Shaping a nanobody to a helical carrier domain

A small helical protein offers a binder little to hold. Its exposed charged groups are content in water, and its nonpolar patches tend to be shallow, so a partner must cover those patches closely without burying a charge unpaired. The target here is a carrier domain-containing protein from Actinomycetes, and the binder is a nanobody (VHH), numbered sequentially along its chain. All structures and all shifts in binding described below come from computation, with none measured by experiment.

Target sequence: MTTKHLTQRQVRTWMVRRVAELLKVAPEAVSPQAVFGELGLSSLQAVQLAAELEEFTGRQISATVVYEYPTIEEAAAYAAGA

Starting nanobody: QVQLQESGGGLVQAGGSLRLSCAASGRTYRIKAMGWFRQAPGKEREFVAAIDWLEDSTNYADSVKGRFTISRDNAKNTVYLQMNSLKPEDTAVYYCAASPSLDTTGDYDYWGQGTQVTVSS

The predicted pose of the binder on its target:
Amino acid sequence: MTTKHLTQRQVRTWMVRRVAELLKVAPEAVSPQAVFGELGLSSLQAVQLAAELEEFTGRQISATVVYEYPTIEEAAAYAAGA
Amino acid sequence: QVQLQESGGGLVQAGGSLRLSCAASGRTYRIKAMGWFRQAPGKEREFVAAIDWLEDSTNYADSVKGRFTISRDNAKNTVYLQMNSLKPEDTAVYYCAASPSLDTTGDYDYWGQGTQVTVSS
């Protein structure tokens, strides 16, 4: 068994897929460089995403992470510890 | 809180092919790996194949290498097992499993109910 450490790339991949699911769009429509609000994420979905990101990464993630790090790329870097 | 449903099992002649599907629902965002296991009557459950959910790395049991292929559909939370050149020894109940860990060789937390595959000679 190996203890895994998620990379920024792995977190980005996960976030793109999860945001696509929440928005009911194809993953290709979710740019990691777009601001979350421009993608159409609601405040409730943002809080949900933050909670899920915390569970997925095992790291402390603020409920406001999508406002502090407003793109998937930035939030993924933060969650991965970059 | 992840539910797995297998489908695609059945009766097939030796040398034939079958494709199994496993659909995940519920808290699917937790899944980091998925795999297939099988159990023949009177035997212990054994690993067949697994795929890393994030990077699509695959791993196979030696007994199925070159004959079975695991794949997934990123958009549908579904994994597939394409089984070619089937032998009577492949007869078993096939179980889908999912893990919150990237370690595809570790313990799996979520299991389906199983689907019967019977290969006749």

Each round alters the template, meaning the best design so far. The starting nanobody fills that role first, although it has no reliably modelled position on the target.

The first round puts glycine in place of the binder's Leu54, in CDR2, and leucine in place of Asp103, in CDR3. Predicted affinity is lower. Glycine removes a nonpolar side chain and leucine removes a charge, but neither design docks convincingly, so no contact can account for the result.

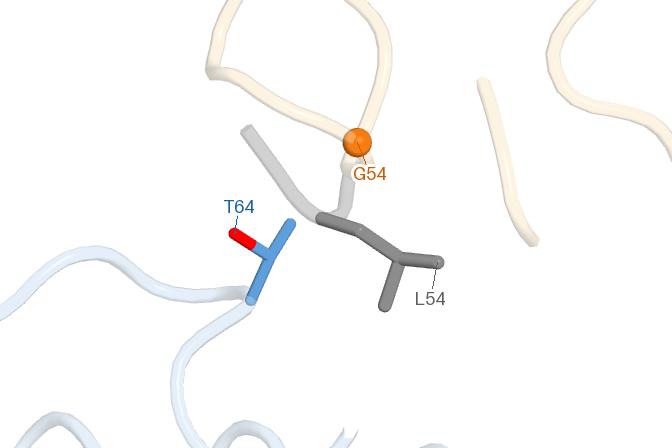
Glycine in place of Leu54 near target Thr64, with the old binder overlaid on the new pose; in close-ups the old side chain is gray, the new one orange and target residues blue. Each close-up shows one of several predicted models, with close polar atoms joined by dashes; the discussion ignores those that don't recur across predictions.

Methionine in place of the binder's Leu54, with isoleucine in place of Leu102 in CDR3, is expected to hurt. Both changes keep nonpolar character while altering shape, and the placement remains uncertain.

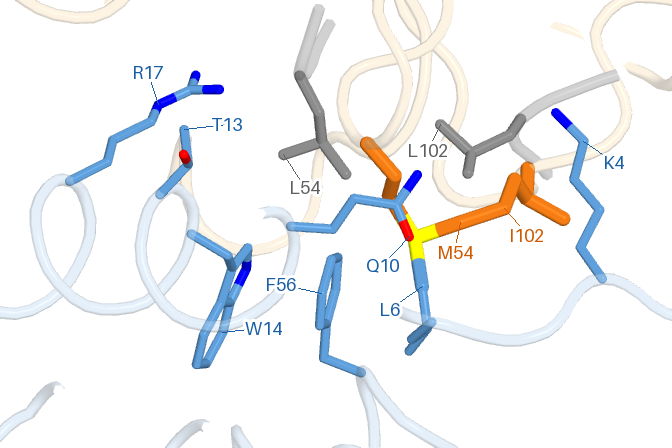
Methionine in place of Leu54 and isoleucine in place of Leu102, with target Leu6, Gln10, Trp14 and Phe56.

Round three turns to CDR1, with phenylalanine in place of Tyr29 and tyrosine in place of Lys32. Predicted affinity falls. The loop loses a hydroxyl at one position and trades a charge for a ring at the other, without settling on the target.

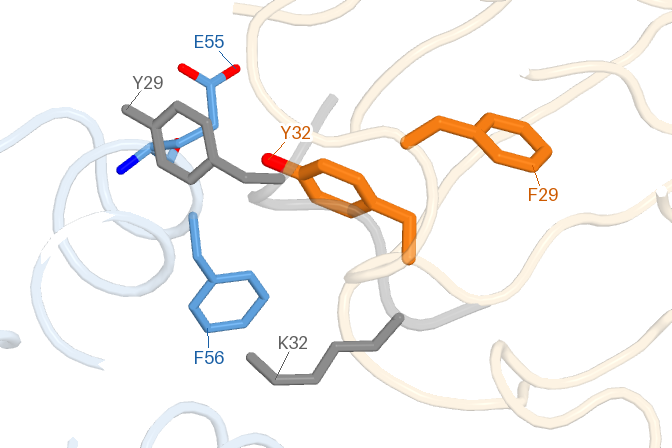
Phenylalanine in place of Tyr29 and tyrosine in place of Lys32, with target Glu55 and Phe56 and the old binder overlaid on the new pose.

Tyrosine in place of the binder's Lys32, now with proline in place of Asp107 in CDR3, also gives lower predicted affinity. Tyr32 is shared with the previous round and may be unfavorable, though there is no dependable interface to show why.

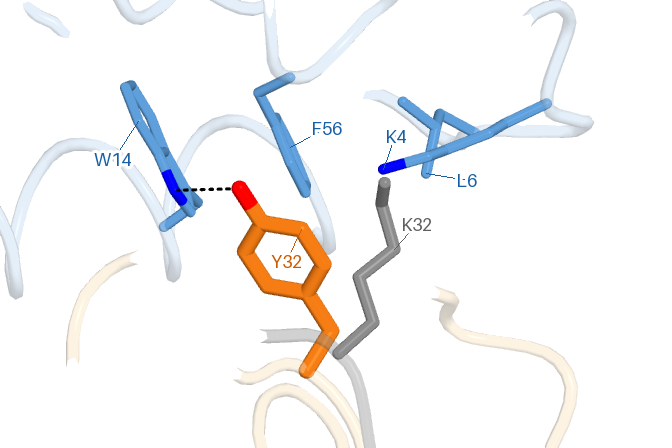
Tyrosine in place of Lys32, with target Lys4, Leu6, Trp14 and Phe56.

With tryptophan in place of Tyr29 in CDR1 and lysine in place of Pro100 in CDR3, predicted affinity is higher. A well-defined complex appears. Trp29 lies against the target's Trp14, Arg18, Glu52 and Glu55, and its backbone hydrogen-bonds to Trp14. The broad indole plausibly suits a surface made of an aromatic ring and the carbon stems of charged residues. Lys100 makes no lasting contact but could reshape its loop, so the credit cannot be divided. Both changes enter the template.

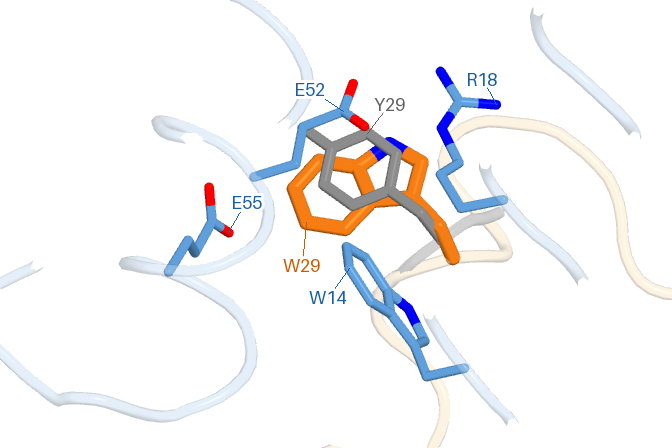
Tryptophan in place of Tyr29, with target Trp14, Arg18, Glu52 and Glu55.

Phenylalanine in place of Trp29, together with leucine in place of Trp53 in CDR2, leaves predicted affinity about the same. The smaller ring keeps the contacts with target Trp14, Glu52 and Glu55 but no longer reaches Arg18. Where Trp53 rests against target Arg17, Leu53 forms a backbone hydrogen bond to it. The effects may each be small or may cancel, and the template stays as it is.

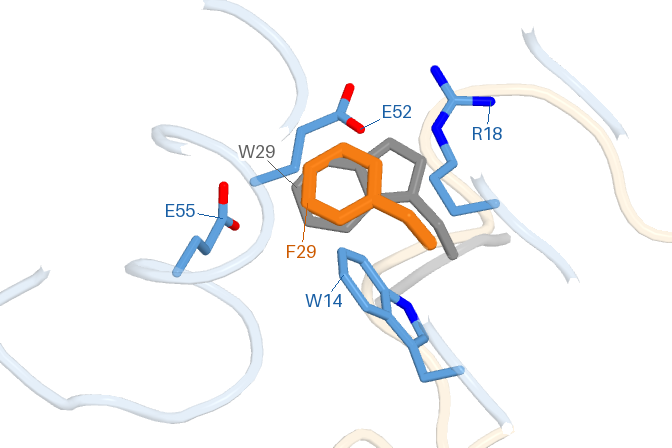
Phenylalanine in place of Trp29, with target Trp14, Arg18, Glu52 and Glu55.

Round seven puts tyrosine in place of Trp29 and arginine in place of Ile31, both in CDR1. Predicted affinity is far lower, and the defined pose is lost. Ile31 only grazes target Phe56, but arginine would bring a long, charged chain toward that ring. Since phenylalanine can occupy position 29, any fault of tyrosine may lie more in its hydroxyl than in its size.

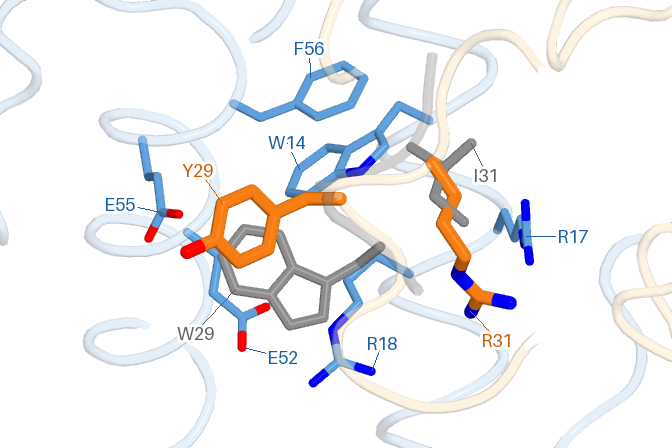
Tyrosine in place of Trp29 and arginine in place of Ile31, overlaid on the earlier pose with target Trp14, Arg18, Glu52 and Phe56.

Valine in place of the binder's Ile31, with leucine in place of its Glu55 in CDR2, is expected to hurt greatly. The nanobody no longer docks reliably. In the template its Glu55 touches and hydrogen-bonds to target Gln10, and leucine's side chain cannot form that bond. This seems a larger loss than shortening Ile31 at its marginal contact with Phe56, although the two are untested apart.

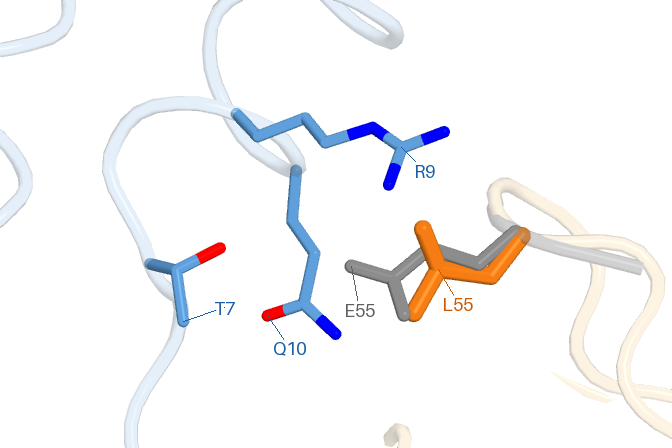
Leucine in place of the binder's Glu55, overlaid on the earlier pose with target Thr7, Arg9 and Gln10.

Predicted affinity drops sharply with tyrosine in place of Trp29 and glutamate in place of Lys32 in CDR1. The template's Lys32 lies along target Leu6 and Phe56 and hydrogen-bonds to the Phe56 backbone. Glutamate is shorter and cannot donate that bond. Either this or the return of Tyr29 could explain why the pose becomes uncertain.

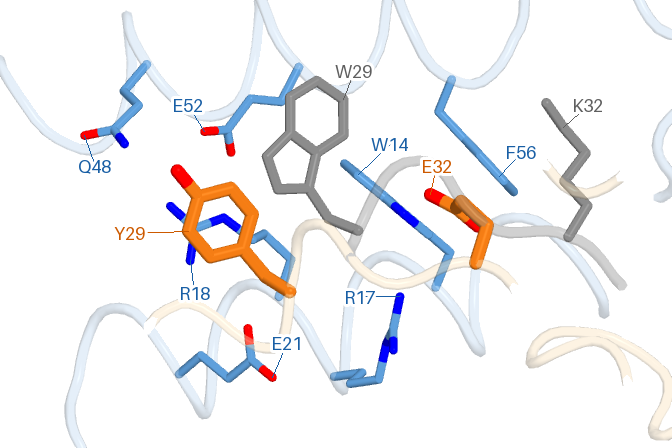
Tyrosine in place of Trp29 and glutamate in place of Lys32, with target Trp14, Arg18, Glu52 and Phe56.

The tenth round, with proline in place of Arg30 in CDR1 and threonine in place of Asp103 in CDR3, lowers predicted affinity. Arg30's salt bridge to target Glu55 gives way to a faint touch of proline on Phe56, while position 103 has no persistent contact in either form. New salt bridges join binder Arg27 to target Glu55 and binder Glu55 to target Arg9, yet they do not compensate. Proline may constrain CDR1 awkwardly.

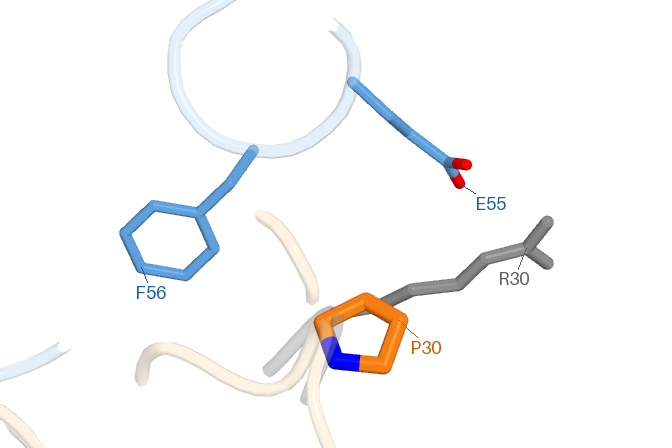
Proline in place of Arg30, with target Glu55 and Phe56.

Glutamine in place of the binder's Leu54 and serine in place of its Leu102 are expected to hurt severely. In the template, Leu54 nestles against target Gln10, Trp14 and Phe56, and Leu102 covers Leu6. Polar groups are probably poor substitutes on this largely nonpolar patch, and the variant finds no settled position.

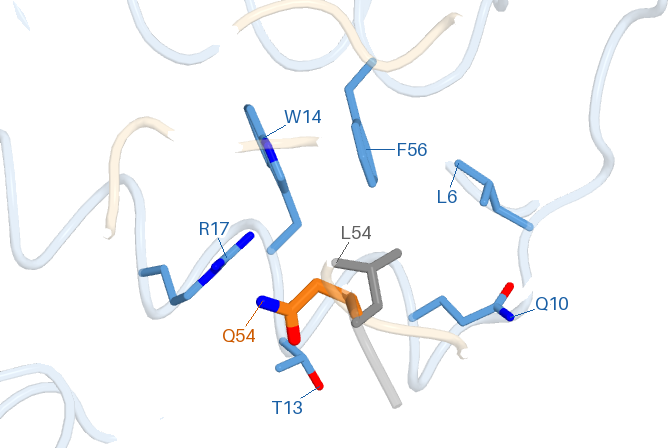
Glutamine in place of Leu54, with target Leu6, Gln10, Trp14 and Phe56.

Isoleucine in place of Arg30 in CDR1, with proline in place of Asp107 in CDR3, raises predicted affinity. Ile30 rests against target Glu55, and binder Arg27 takes over the salt bridge, so the glutamate gains nonpolar cover while keeping a charged partner. The same Arg27 bridge appears in round ten and is evidently insufficient alone. Position 107 holds no steady contact before or after, though proline might stiffen CDR3. Both changes are carried forward.

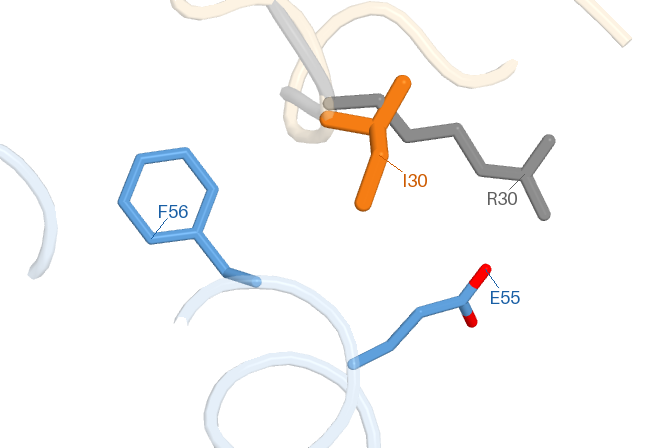
Isoleucine in place of Arg30, with target Glu55 and Phe56.

With glycine in place of the binder's Ile30 and isoleucine in place of its Leu54, predicted affinity is much lower and the docking is unreliable. Glycine removes the side chain lying on target Glu55 and may loosen CDR1. Isoleucine branches nearer the backbone than leucine, so it may fit poorly against Gln10, Trp14 and Phe56.

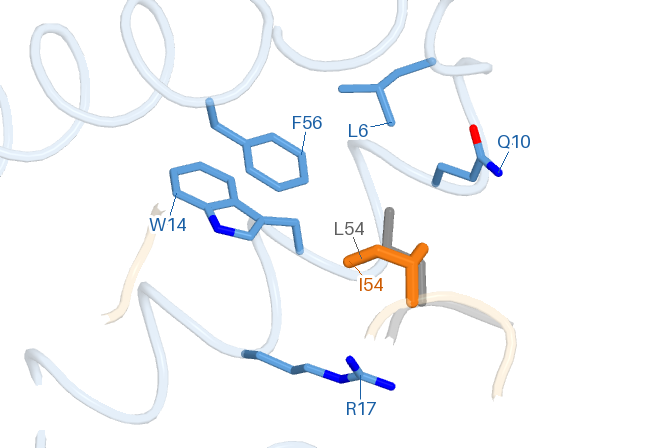
Isoleucine in place of Leu54, with target Leu6, Gln10, Trp14 and Phe56.

Round fourteen puts aspartate in place of Arg27 and phenylalanine in place of Ile30, both in CDR1, and is expected to hurt badly. Both original residues engage target Glu55. Aspartate would turn an attraction into a repulsion, and the ring may crowd the space isoleucine fills. No trustworthy pose remains to distinguish these possibilities.

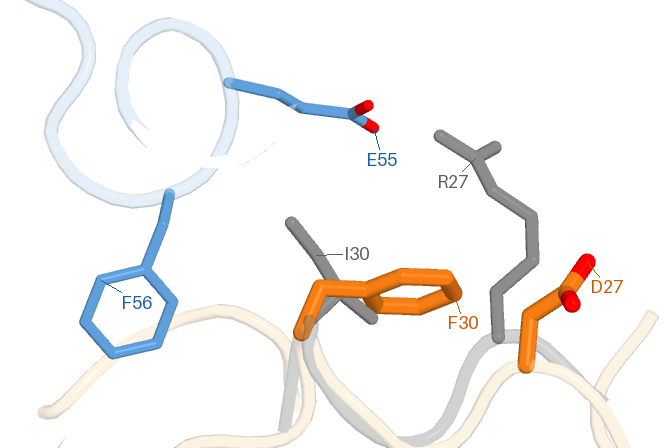
Aspartate in place of Arg27 and phenylalanine in place of Ile30, with target Glu55 and Phe56.

Serine in place of Thr28 in CDR1 and leucine in place of Trp53 in CDR2 are expected to help. Neither residue at position 28 keeps a contact with the target, and in this comparison both Trp53 and Leu53 bond to target Arg17 through the backbone. The new contact is a hydrogen bond from framework Asn74 to target Glu28. Smaller side chains may let the framework settle closer, though the contacts at the changed positions do not explain the gain. This pair joins the template.

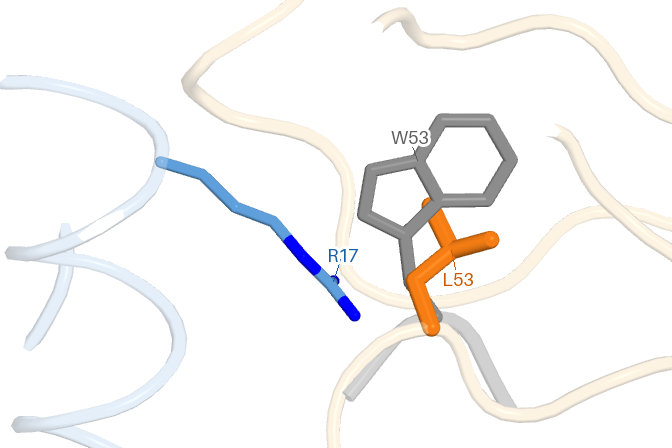
Leucine in place of Trp53, with target Arg17.

Tyrosine in place of Leu53 and alanine in place of Leu54, both in CDR2, give far lower predicted affinity and an uncertain pose. The backbone bond to target Arg17 needs no particular side chain, and tryptophan's bulk is tolerated there. The likelier cause is therefore alanine, too short to cover Gln10 and Phe56 as Leu54 does.

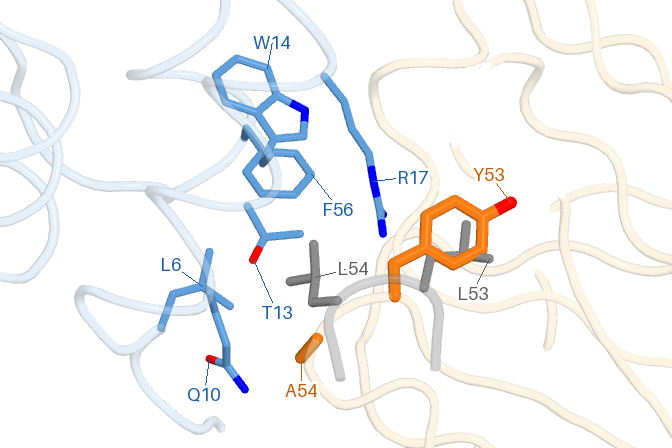
Tyrosine in place of Leu53 and alanine in place of Leu54, overlaid on the earlier pose with target Gln10, Trp14, Arg17 and Phe56.

A steep fall in predicted affinity follows tryptophan in place of the binder's Ile30 and phenylalanine in place of its Leu54. The contacts of Ile30 with target Glu55, and of Leu54 with Gln10 and Phe56, have no reliable counterpart in the variant. Rigid rings may be too large for one or both spaces.

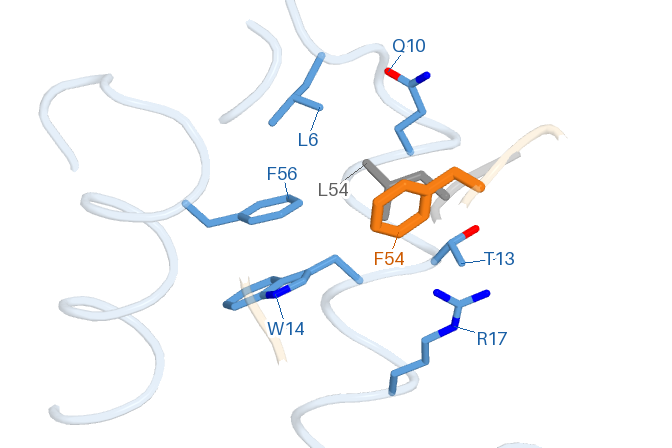
Phenylalanine in place of Leu54, with target Leu6, Gln10, Trp14 and Phe56.

With isoleucine in place of Leu53 and proline in place of Glu55, both in CDR2, predicted affinity is far lower. Ile53 merely brushes target Arg17, without the backbone bond. The binder's Glu55 pairs with target Arg9 and hydrogen-bonds to Gln10, whereas proline scarcely reaches Arg9. The bond from Asn74 to target Glu28 also disappears, suggesting that a distorted loop shifts the nanobody.

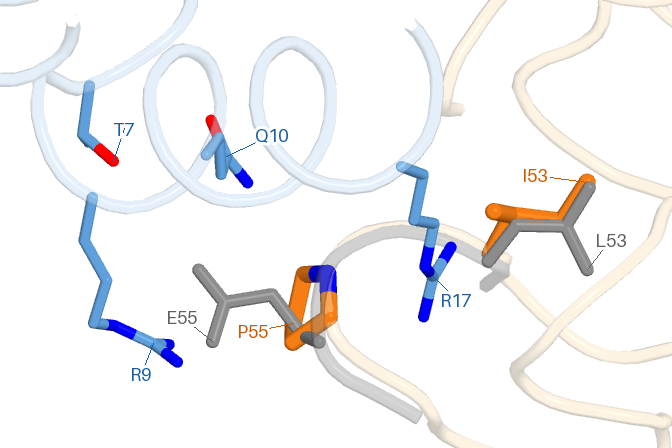
Isoleucine in place of Leu53 and proline in place of the binder's Glu55, with target Arg9, Gln10 and Arg17.

The best design overall comes from round fifteen and carries Ser28, Trp29, Ile30, Leu53, Lys100 and Pro107. Its modelled interface is well defined, and its predicted affinity is far higher than that of the start.

Final nanobody: QVQLQESGGGLVQAGGSLRLSCAASGRSWIIKAMGWFRQAPGKEREFVAAIDLLEDSTNYADSVKGRFTISRDNAKNTVYLQMNSLKPEDTAVYYCAASKSLDTTGPYDYWGQGTQVTVSS

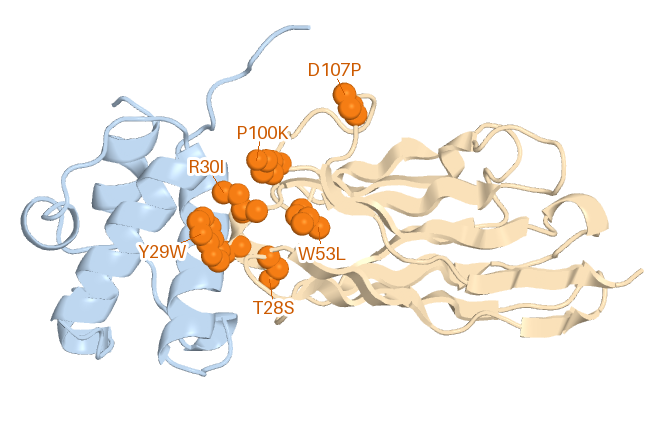
The final complex, with the target pale blue, the binder pale orange and side chains that differ from the start shown as orange spheres.

Because every change comes paired with another, the preferences at single positions remain inferences. The predictions favor a nonpolar core led by CDR1 and CDR2: tryptophan, or perhaps phenylalanine, at binder position 29 against target Trp14, isoleucine at 30 against target Glu55, leucine at 54 against Gln10 and Phe56, and leucine at 102 in CDR3 over Leu6. Around that core they favor matched polar partners. These are binder Arg27 for target Glu55, Lys32 for the Phe56 backbone, the backbone of Leu53 for Arg17, binder Glu55 for Arg9 and Gln10, and Asn74 for Glu28. Framework Arg72 sits near target Arg17, a possible repulsion left untested. The predictions argue against tyrosine at 29, reversed charges at 27 and 32, glycine, proline or rings at 30, loss of the acid at 55, and departures from leucine at 54, whether smaller, larger, more polar or differently branched.